# A nanobody against the UPF0102 protein Rhola_00005160

Our target is the UPF0102 protein Rhola_00005160, from Actinomycetota.

Target sequence: MAQNQIVGKYGEDLAEQYLRDRGYQIVDRNWRCASGEIDLVASHHGRYIFVEVKTRNGSGFGHPFEAITAQKVARMRRLVSQWCLANQKSGVDVRLDAIAVLISGGRVAVEHLKQVF

Starting nanobody, numbered sequentially along the chain: QVQLVETGGGLVQPGGSLKLSCAASGSTSSIVLVGWYRQAPGKQRELVATMMSRGRTNSEDSVKGRFTISRDNAKNTVYLQMNSLKPEDTAVYYCNAIARSPDYREYWGQGTQVTVSS

Backbone model:
């Protein structure tokens, strides 16, 4: 696993723990299909939550997520539809979230951005 | 309030093995993620291997198949078994932990030197 990939997996582990601490059940992780990958799938309060995770490890500034474009939204929604088909979850309530993980200066900051896709 | 102490570093010939230990003390039940980093002279610190408290591990490509992270919960100790050592593995190895209580905090050991030299 290249250095940026292992840092990404480290951030995904923190995001997973963050969600579990808040009552989310983790349903799937790093789910892949021909058109892409979903980082985390969770369930919470009768809803399926699809999460993209971005991680920065260092003293840098700036948010790990760039602007969320209409193209990113459309791509994520297609992936969610494919996951739902593959897992027989037709007609379920869904939410598309982002989690930013910043590791700097002996602190870990986790920002959970709900319904951003 | 977590303290981490690394041991097990030293001088070894190429192809040799070392086992690093990271003994944790204090609020160890709050640890959610542990890892080993290394820093060679003049290089940036890089992540080598990680272990989640639930057991999932990840390792960097250059050490995959050669290094194994493991733990002994009774001793509050995390290990890095390093096999088939190469000169490019020469670095200071640091133990790292993320703990919750009350906020997520990162803790570091002081490091242990590993030197792989013919």
């Amino acid at each position: 696993m290249a250095q940026n990939q292992i840092v990404g997996k480290y951030g995904e582990d923190l995001a997973e723990q963050y969600l579990r601490d808040r009552g989310y059940q983790i349903v799937d992780r790093n789910w892949r299909c021909a058109s892409g990958e979903i980082d985390l799938v969770a369930s919470h309060h009768g809803r399926y939550i699809f999460v993209e995770v971005k991680t920065r490890n260092g003293s840098g500034f700036g948010h790990p997520f760039e602007a969320i474009t209409a193209q990113k939204v459309a791509r994520m929604r297609r992936l969610v539809s494919q996951w739902c088909l593959a897992n027989q979850k037709s007609g379920v309530d869904v939410r598309l979230d982002a989690i930013a993980v910043l590791i700097s200066g002996g602190r870990v900051a986790v920002e959970h951005l709900k319904q951003v896709f | 309030q977590v303290q981490l102490v690394e041991t097990g570093g030293g001088l070894v010939q190429p192809g040799g093995s070392l086992k690093l230990s990271c003994a944790a003390s204090g609020s160890t039940s709050s640890i959610v993620l542990v890892g080993w980093y290394r820093q060679a002279p003049g290089k940036q610190r890089e992540l080598v291997a990680t272990m989640m408290s639930r057991g999932r591990t990840n390792s960097e490509d250059s050490v995959k198949g050669r290094f194994t992270i493991s733990r002994d919960n009774a001793k509050n100790t995390v290990y890095l078994q390093m096999n088939s050592l190469k000169p490019e593995d020469t670095a200071v190895y640091y133990c790292n932990a993320i703990a919750r209580s009350p906020d997520y905090r990162e803790y570091w050991g002081q490091g242990t030197q590993v030197t792989v030299s013919s």

All structures and effects on binding here are computed, and none has been tested by experiment.

## Around the target's Y10

Our first candidate carries L33→V + N96→D, and with these swaps the binder is predicted to bind the target more avidly. In the binder's CDR1, L33 lies against the target's helical residues Y10 and L14, while the shorter valine reaches only Y10. In CDR3, N96 hydrogen-bonds to that same tyrosine, whereas the aspartate only grazes it. The contacts thin out, so they don't explain the gain, and we can't divide the credit between the swaps. We keep both, and this becomes the reference, our best design so far.

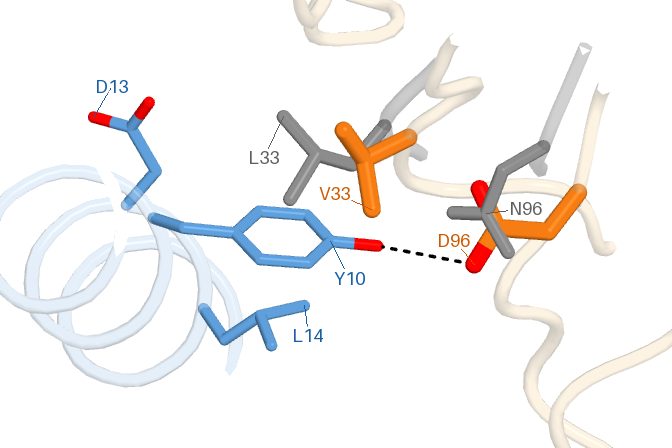
L33→V + N96→D beside the target's Y10, D13 and L14, with old side chains in gray, new ones in orange and target residues in blue. Throughout, dashed lines are the polar contacts of just the one model drawn; the text goes by what most predictions agree on, which may be fewer bonds.

## CDR2, CDR3 and the charged side of the helix

Next comes N58→S + R100→G, whose predicted annotation is strongly affinity-reducing. In the reference, N58 of CDR2 rests on the target's K9 and hydrogen-bonds to D13, and R100 of CDR3 forms a salt bridge with the target's D21. The candidate has no reliable bound structure, so we can only reason from what is removed. Serine has less reach than asparagine, and glycine gives up the charge while loosening the loop. Either could be responsible.

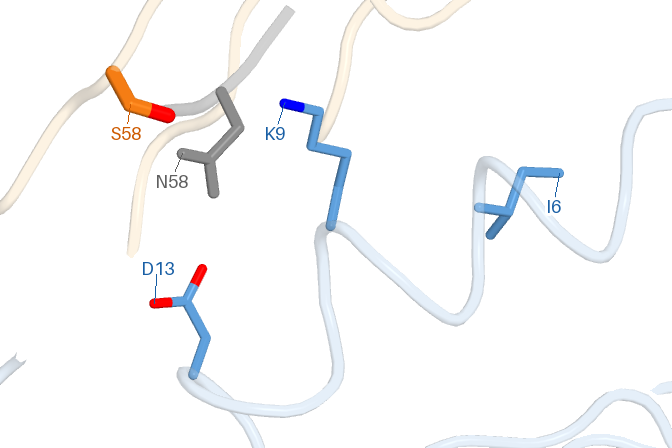
N58→S, with the target's I6, K9 and D13.

Judged against the reference, R56→L is predicted to confer greatly diminished binding. The binder's R56, in CDR2, forms salt bridges with the target's D13 and E16, although it also sits near the positive R29. Leucine can pair with neither acid, and the model finds no convincing way to dock it. Because this swap comes alone, we can infer that the attraction to the acids outweighs any repulsion from R29.

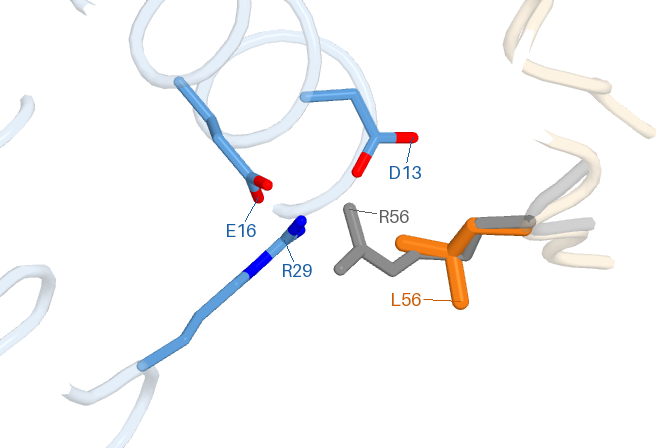
R56→L, with the target's D13, E16 and R29.

With R56→D + I98→W, the binder is expected to bind far less avidly. Aspartate would present a negative charge to the acids that R56 pairs with. In CDR3, I98 nestles against the target's L14 and V108, a hydrophobic patch between helix and strand where tryptophan might be too bulky. No dependable complex emerges, and since losing R56 is already costly alone, we learn little about the tryptophan.

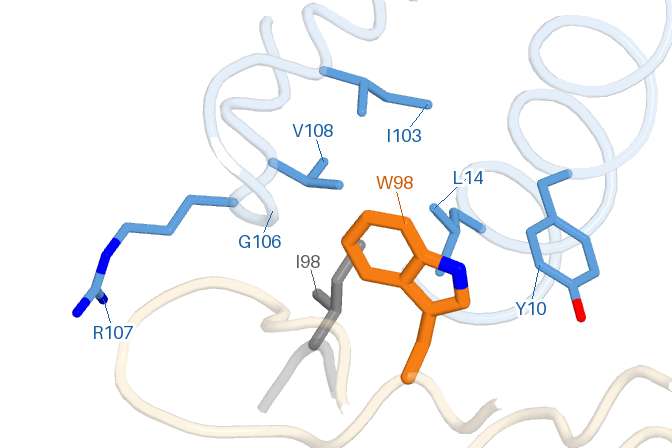
I98→W, with the target's Y10, L14, I103, G106, R107 and V108.

For N58→Y, the computed annotation is strongly affinity-reducing. A large aromatic ring replaces the small amide that sits by the target's K9 and D13, and the binder's placement becomes uncertain. This single swap shows that position 58 is sensitive in its own right. Perhaps asparagine's size and polarity suit a spot so close to the helix.

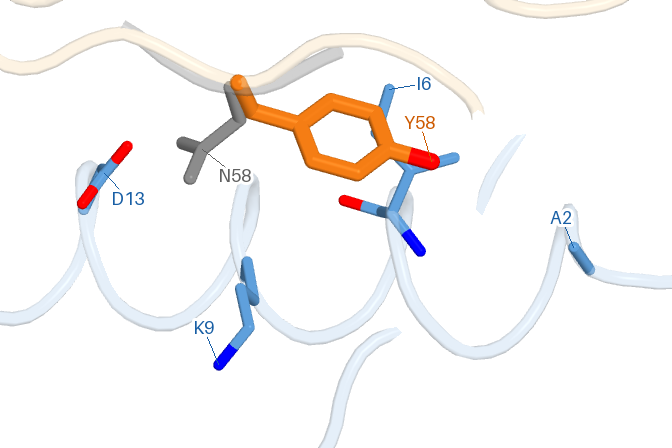
N58→Y laid onto the earlier design's pose, with the target's A2, I6, K9 and D13.

Set against the reference, M52→R + R54→T is expected to confer much weaker binding. Both positions are in CDR2, where M52 leans on the target's D13 and R54 lies along R20 despite their like charges. On paper this looks attractive, since it brings an arginine toward an acid and removes a repulsion. Yet the model cannot settle on a complex. The new arginine may lack room, or threonine may forfeit useful contact along R20.

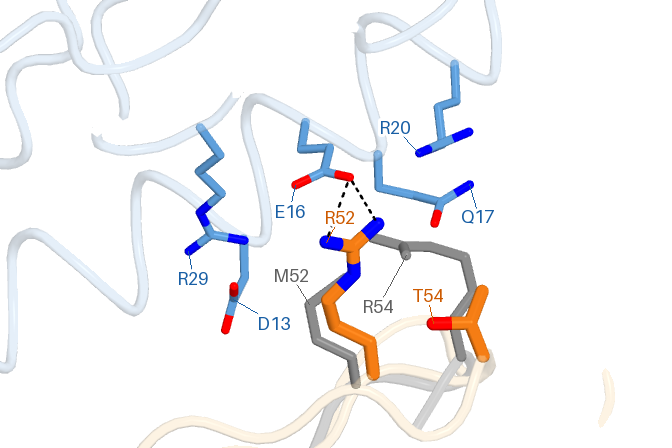
M52→R + R54→T, with the target's D13, E16, Q17, R20 and R29.

With R54→F + S59→R, the binder is predicted to hold the target far less tightly. Phenylalanine could in principle stack against the target's R20, where R54 lies. The binder's S59 only brushes the target's I6, and arginine puts a long, charged chain near that hydrophobic residue. Without a trustworthy structure, we can't say which swap does the damage.

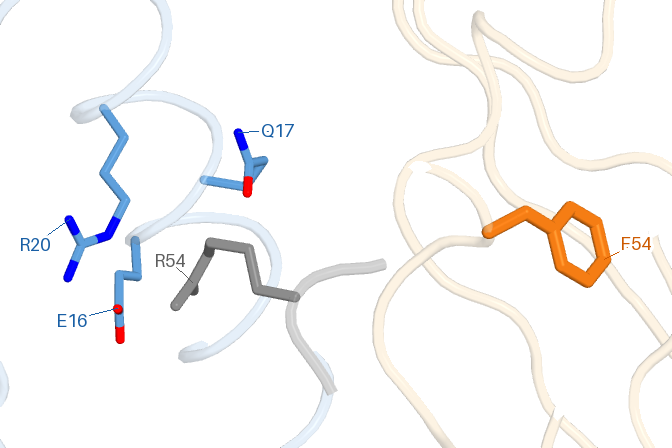
R54→F laid onto the earlier design's pose, with the target's E16, Q17 and R20.

The annotation for R54→W + N58→F is, by prediction, sharply affinity-reducing. Aromatic rings replace both the arginine beside the target's R20 and the amide beside K9 and D13, and the docking is again unresolved. Phenylalanine resembles the tyrosine we tried at 58, so that swap could be enough to explain the loss.

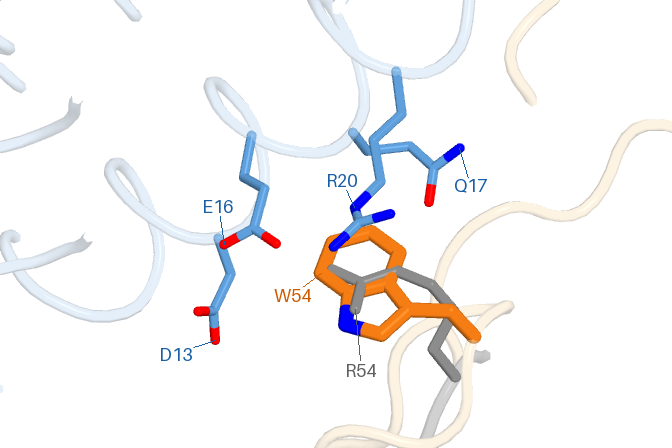
R54→W, with the target's D13, E16, Q17 and R20.

Judged against the reference, M52→S confers greatly improved binding in the model. Serine touches the target's D13 just as methionine does, and the contact changes lie elsewhere. The binder's V32 gains contact with L14, its V33 reaches D13, and the backbone of its G35 hydrogen-bonds to Y10. Meanwhile, hydrogen bonds disappear between the binder's N58 and D13, and between its Y104 and the backbone of the target's Y18.

A plausible reading is that a small, polar residue suits the neighboring acid and lets CDR1 settle against the helix, which would also fit the poor showing of arginine here. Notice, too, that N58's bond to D13 appears dispensable. The candidate with S52 is now the reference.

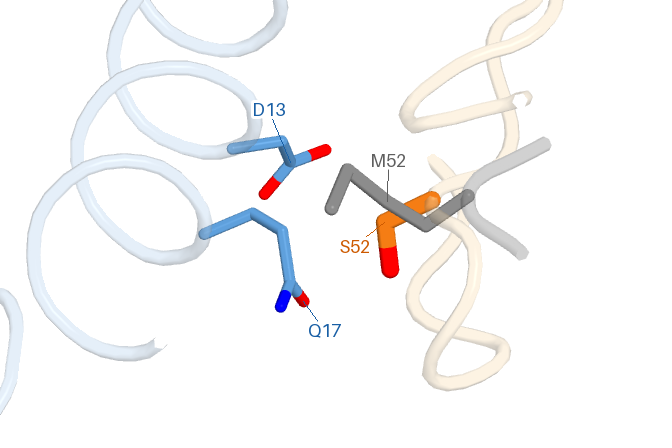
M52→S, with the target's D13 and Q17.

## CDR1 and its neighbors along the helix

With V33→L + D103→N, the binder is expected to bind about as before. Leucine keeps valine's contacts with the target's Y10 and D13 and adds L14. However, the binder's V32 loses L14, and G35 loses its backbone bond to Y10, so the changes may simply cancel. Position 103, in CDR3, makes no lasting contact with the target as either aspartate or asparagine. We keep the reference as it is.

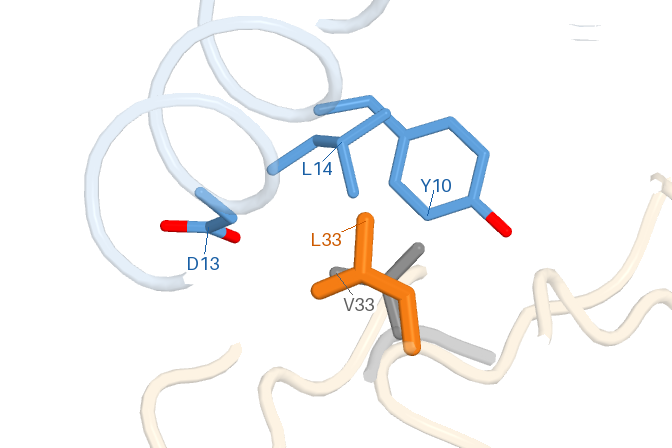
V33→L, with the target's Y10, D13 and L14.

For G35→I + R54→W, the predicted annotation is affinity-reducing. Isoleucine presses on the target's Y10 in place of glycine's backbone hydrogen bond. Tryptophan lies over D13 and E16, giving up the contact with R20 and a salt bridge to E16 that R54 makes in this reference.

The surroundings rearrange as well. The binder's R56 picks up the target's E12, N30 and K9 backbone, but V33 leaves D13, T50 leaves I6, and the framework's Y37 loses its hydrogen bond to the target's N57. The new contacts apparently don't repay the losses, though we can't blame either swap alone.

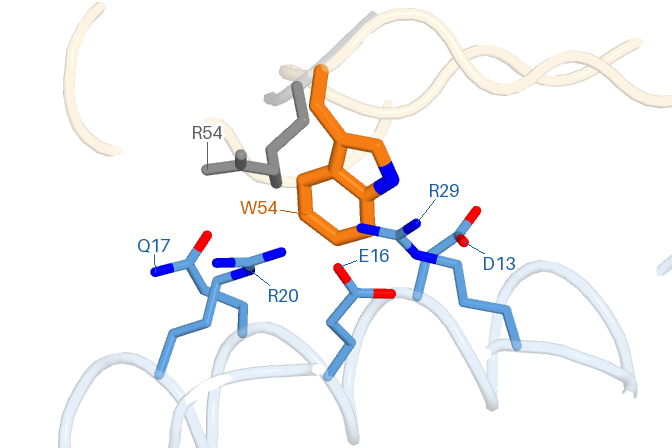
R54→W, with the target's D13, E16, Q17, R20 and R29.

Compared with the reference, V33→N + R56→D is predicted to confer severely diminished binding. Asparagine puts a polar amide where valine meets the target's Y10 and D13, and aspartate again reverses the charge facing D13 and E16. There is no credible bound arrangement to inspect. The lost salt bridges are the likeliest cause, leaving the effect of asparagine open.

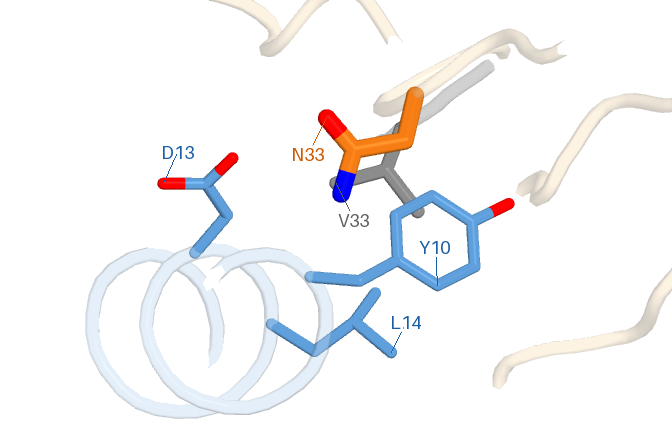
V33→N, with the target's Y10, D13 and L14.

With V34→T + S101→A, the binder is predicted to bind more avidly. Residue 34, in CDR1, only skims the target's Y10 as either valine or threonine, and residue 101, in CDR3, has no persistent contact before or after. What we do see is that the binder's D96 now nestles against Y10. The benefit may be indirect, through the shape of the loops, but the contacts don't tell us which swap supplies it. Both go into the new reference.

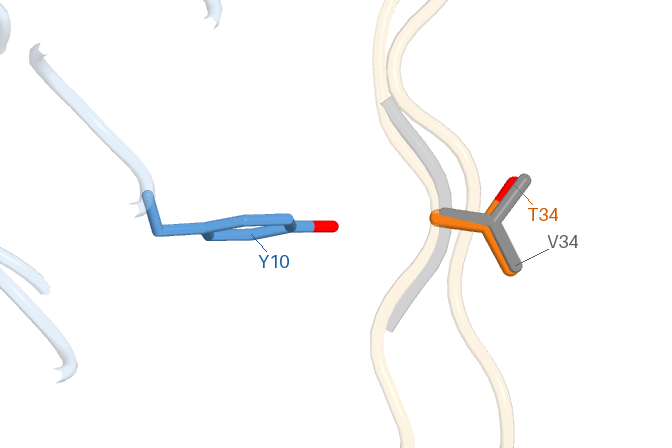
V34→T, with the target's Y10.

The modeled annotation for G35→P + R56→Y is strongly affinity-reducing. Proline touches the target's Y10 but lacks a backbone NH, and glycine's hydrogen bond is gone. Tyrosine keeps R56's contact with the target's R29 without the salt bridges to D13 and E16. The binder's V33 shifts from D13 to L14 and its Y104 regains the Y18 backbone, while T50 and N58 lose the target's I6 and M1, respectively. As with leucine and aspartate at 56, the missing positive charge is a likely culprit, and proline may add to the cost.

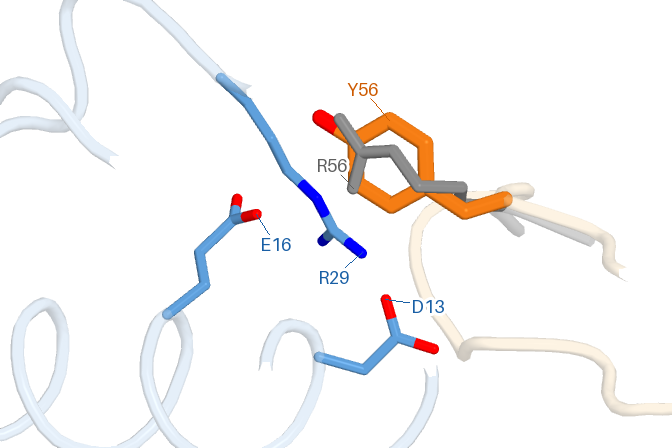
R56→Y, with the target's D13, E16 and R29.

Judged against the reference, T34→G is expected to confer much poorer binding. Threonine makes only glancing contact with the target's Y10, and glycine makes no sustained contact at all. So small a change at the interface hardly explains so large a drop. Valine and threonine are both β-branched and favor an extended backbone, so this side chain probably braces the binder between V33 and G35, where glycine would leave it slack.

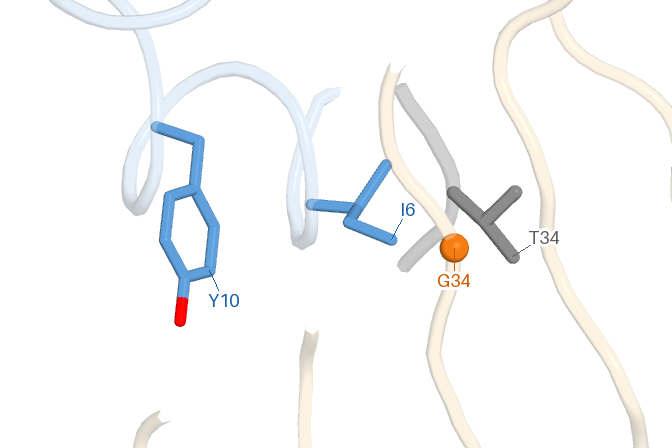
T34→G, with the target's I6 and Y10.

## From the target's N-terminus to Q17

With V32→R + N58→M, the binder is predicted to bind far less avidly. In the reference, V32 of CDR1 sits against the target's L14 and Q17, and N58 is now tucked among M1, I6 and K9. Arginine brings bulk and charge to a partly hydrophobic spot. Methionine might seem a match for M1 and I6, but it is longer than asparagine and lacks its amide. The model offers no firm placement, so both swaps remain suspects.

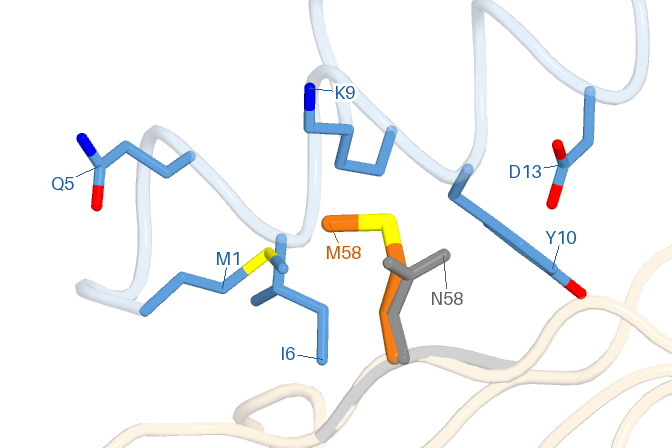
N58→M laid onto the earlier design's pose, with the target's M1, Q5, I6, K9, Y10 and D13.

For S52→M + N58→D, the predicted annotation is strongly affinity-reducing. Methionine touches the target's E16 as well as D13, yet the binder's V33 loses D13 and its R54 loses the salt bridge to E16. Aspartate at 58 falls away from the target's M1, I6 and K9, and the binder's S59 loses its backbone hydrogen bond to M1.

Restoring methionine undoes a swap that helped on its own, which may account for much of the drop. Aspartate has nearly asparagine's shape, so its withdrawal might reflect repulsion from the target's D13.

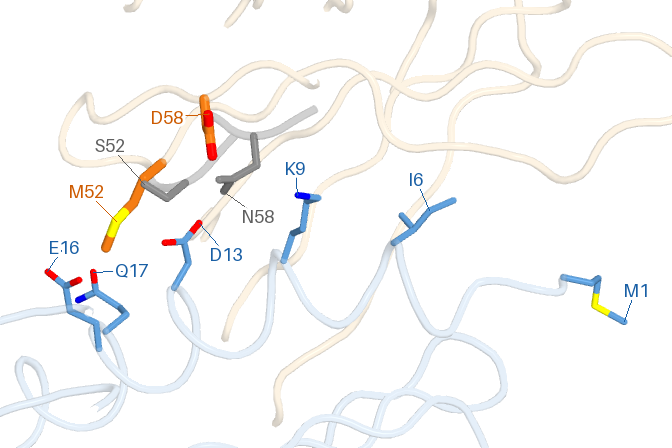
S52→M + N58→D, with the target's M1, I6, K9, D13, E16 and Q17.

## The whole interface

Our best design carries L33→V + V34→T + M52→S + N96→D + S101→A. It is predicted to bind far better than the starting nanobody, with a confidently modeled interface.

Final sequence: QVQLVETGGGLVQPGGSLKLSCAASGSTSSIVVTGWYRQAPGKQRELVATMSSRGRTNSEDSVKGRFTISRDNAKNTVYLQMNSLKPEDTAVYYCDAIARAPDYREYWGQGTQVTVSS

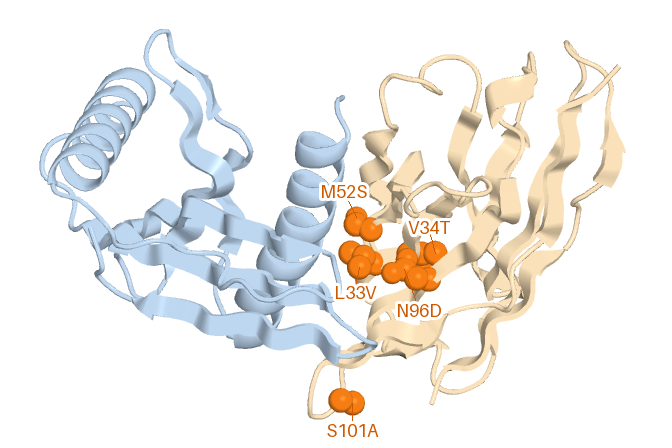
The final complex, with the target in pale blue, the binder in pale orange and the side chains that differ from the start as orange spheres.

So what does this target want? The predictions favor a binder that wraps around its Y10, using V33, L47, T50 and I98 for packing and D96 and the G35 backbone for hydrogen bonds. Leucine also seems tolerated at 33. The binder's V32, I98 and Y104 cover the target's hydrophobic L14, with the latter two extending to V108. At the edges, the binder's R100 pairs with the target's D21, and its S59 and D61 hold the N-terminus, though no candidate tests these individually.

The clearest predicted preferences come from single swaps. Keep arginine at binder position 56, facing the target's D13 and E16, a small serine at 52, asparagine at 58, and a β-branched residue at 34. R54 and G35 also look worth keeping, although that evidence comes only from paired swaps.

The predictions argue against neutral or acidic residues at 56, long side chains at 52, aromatic rings at 58 and glycine at 34. On this helix, they favor matched charges and a close, well-supported fit over added bulk.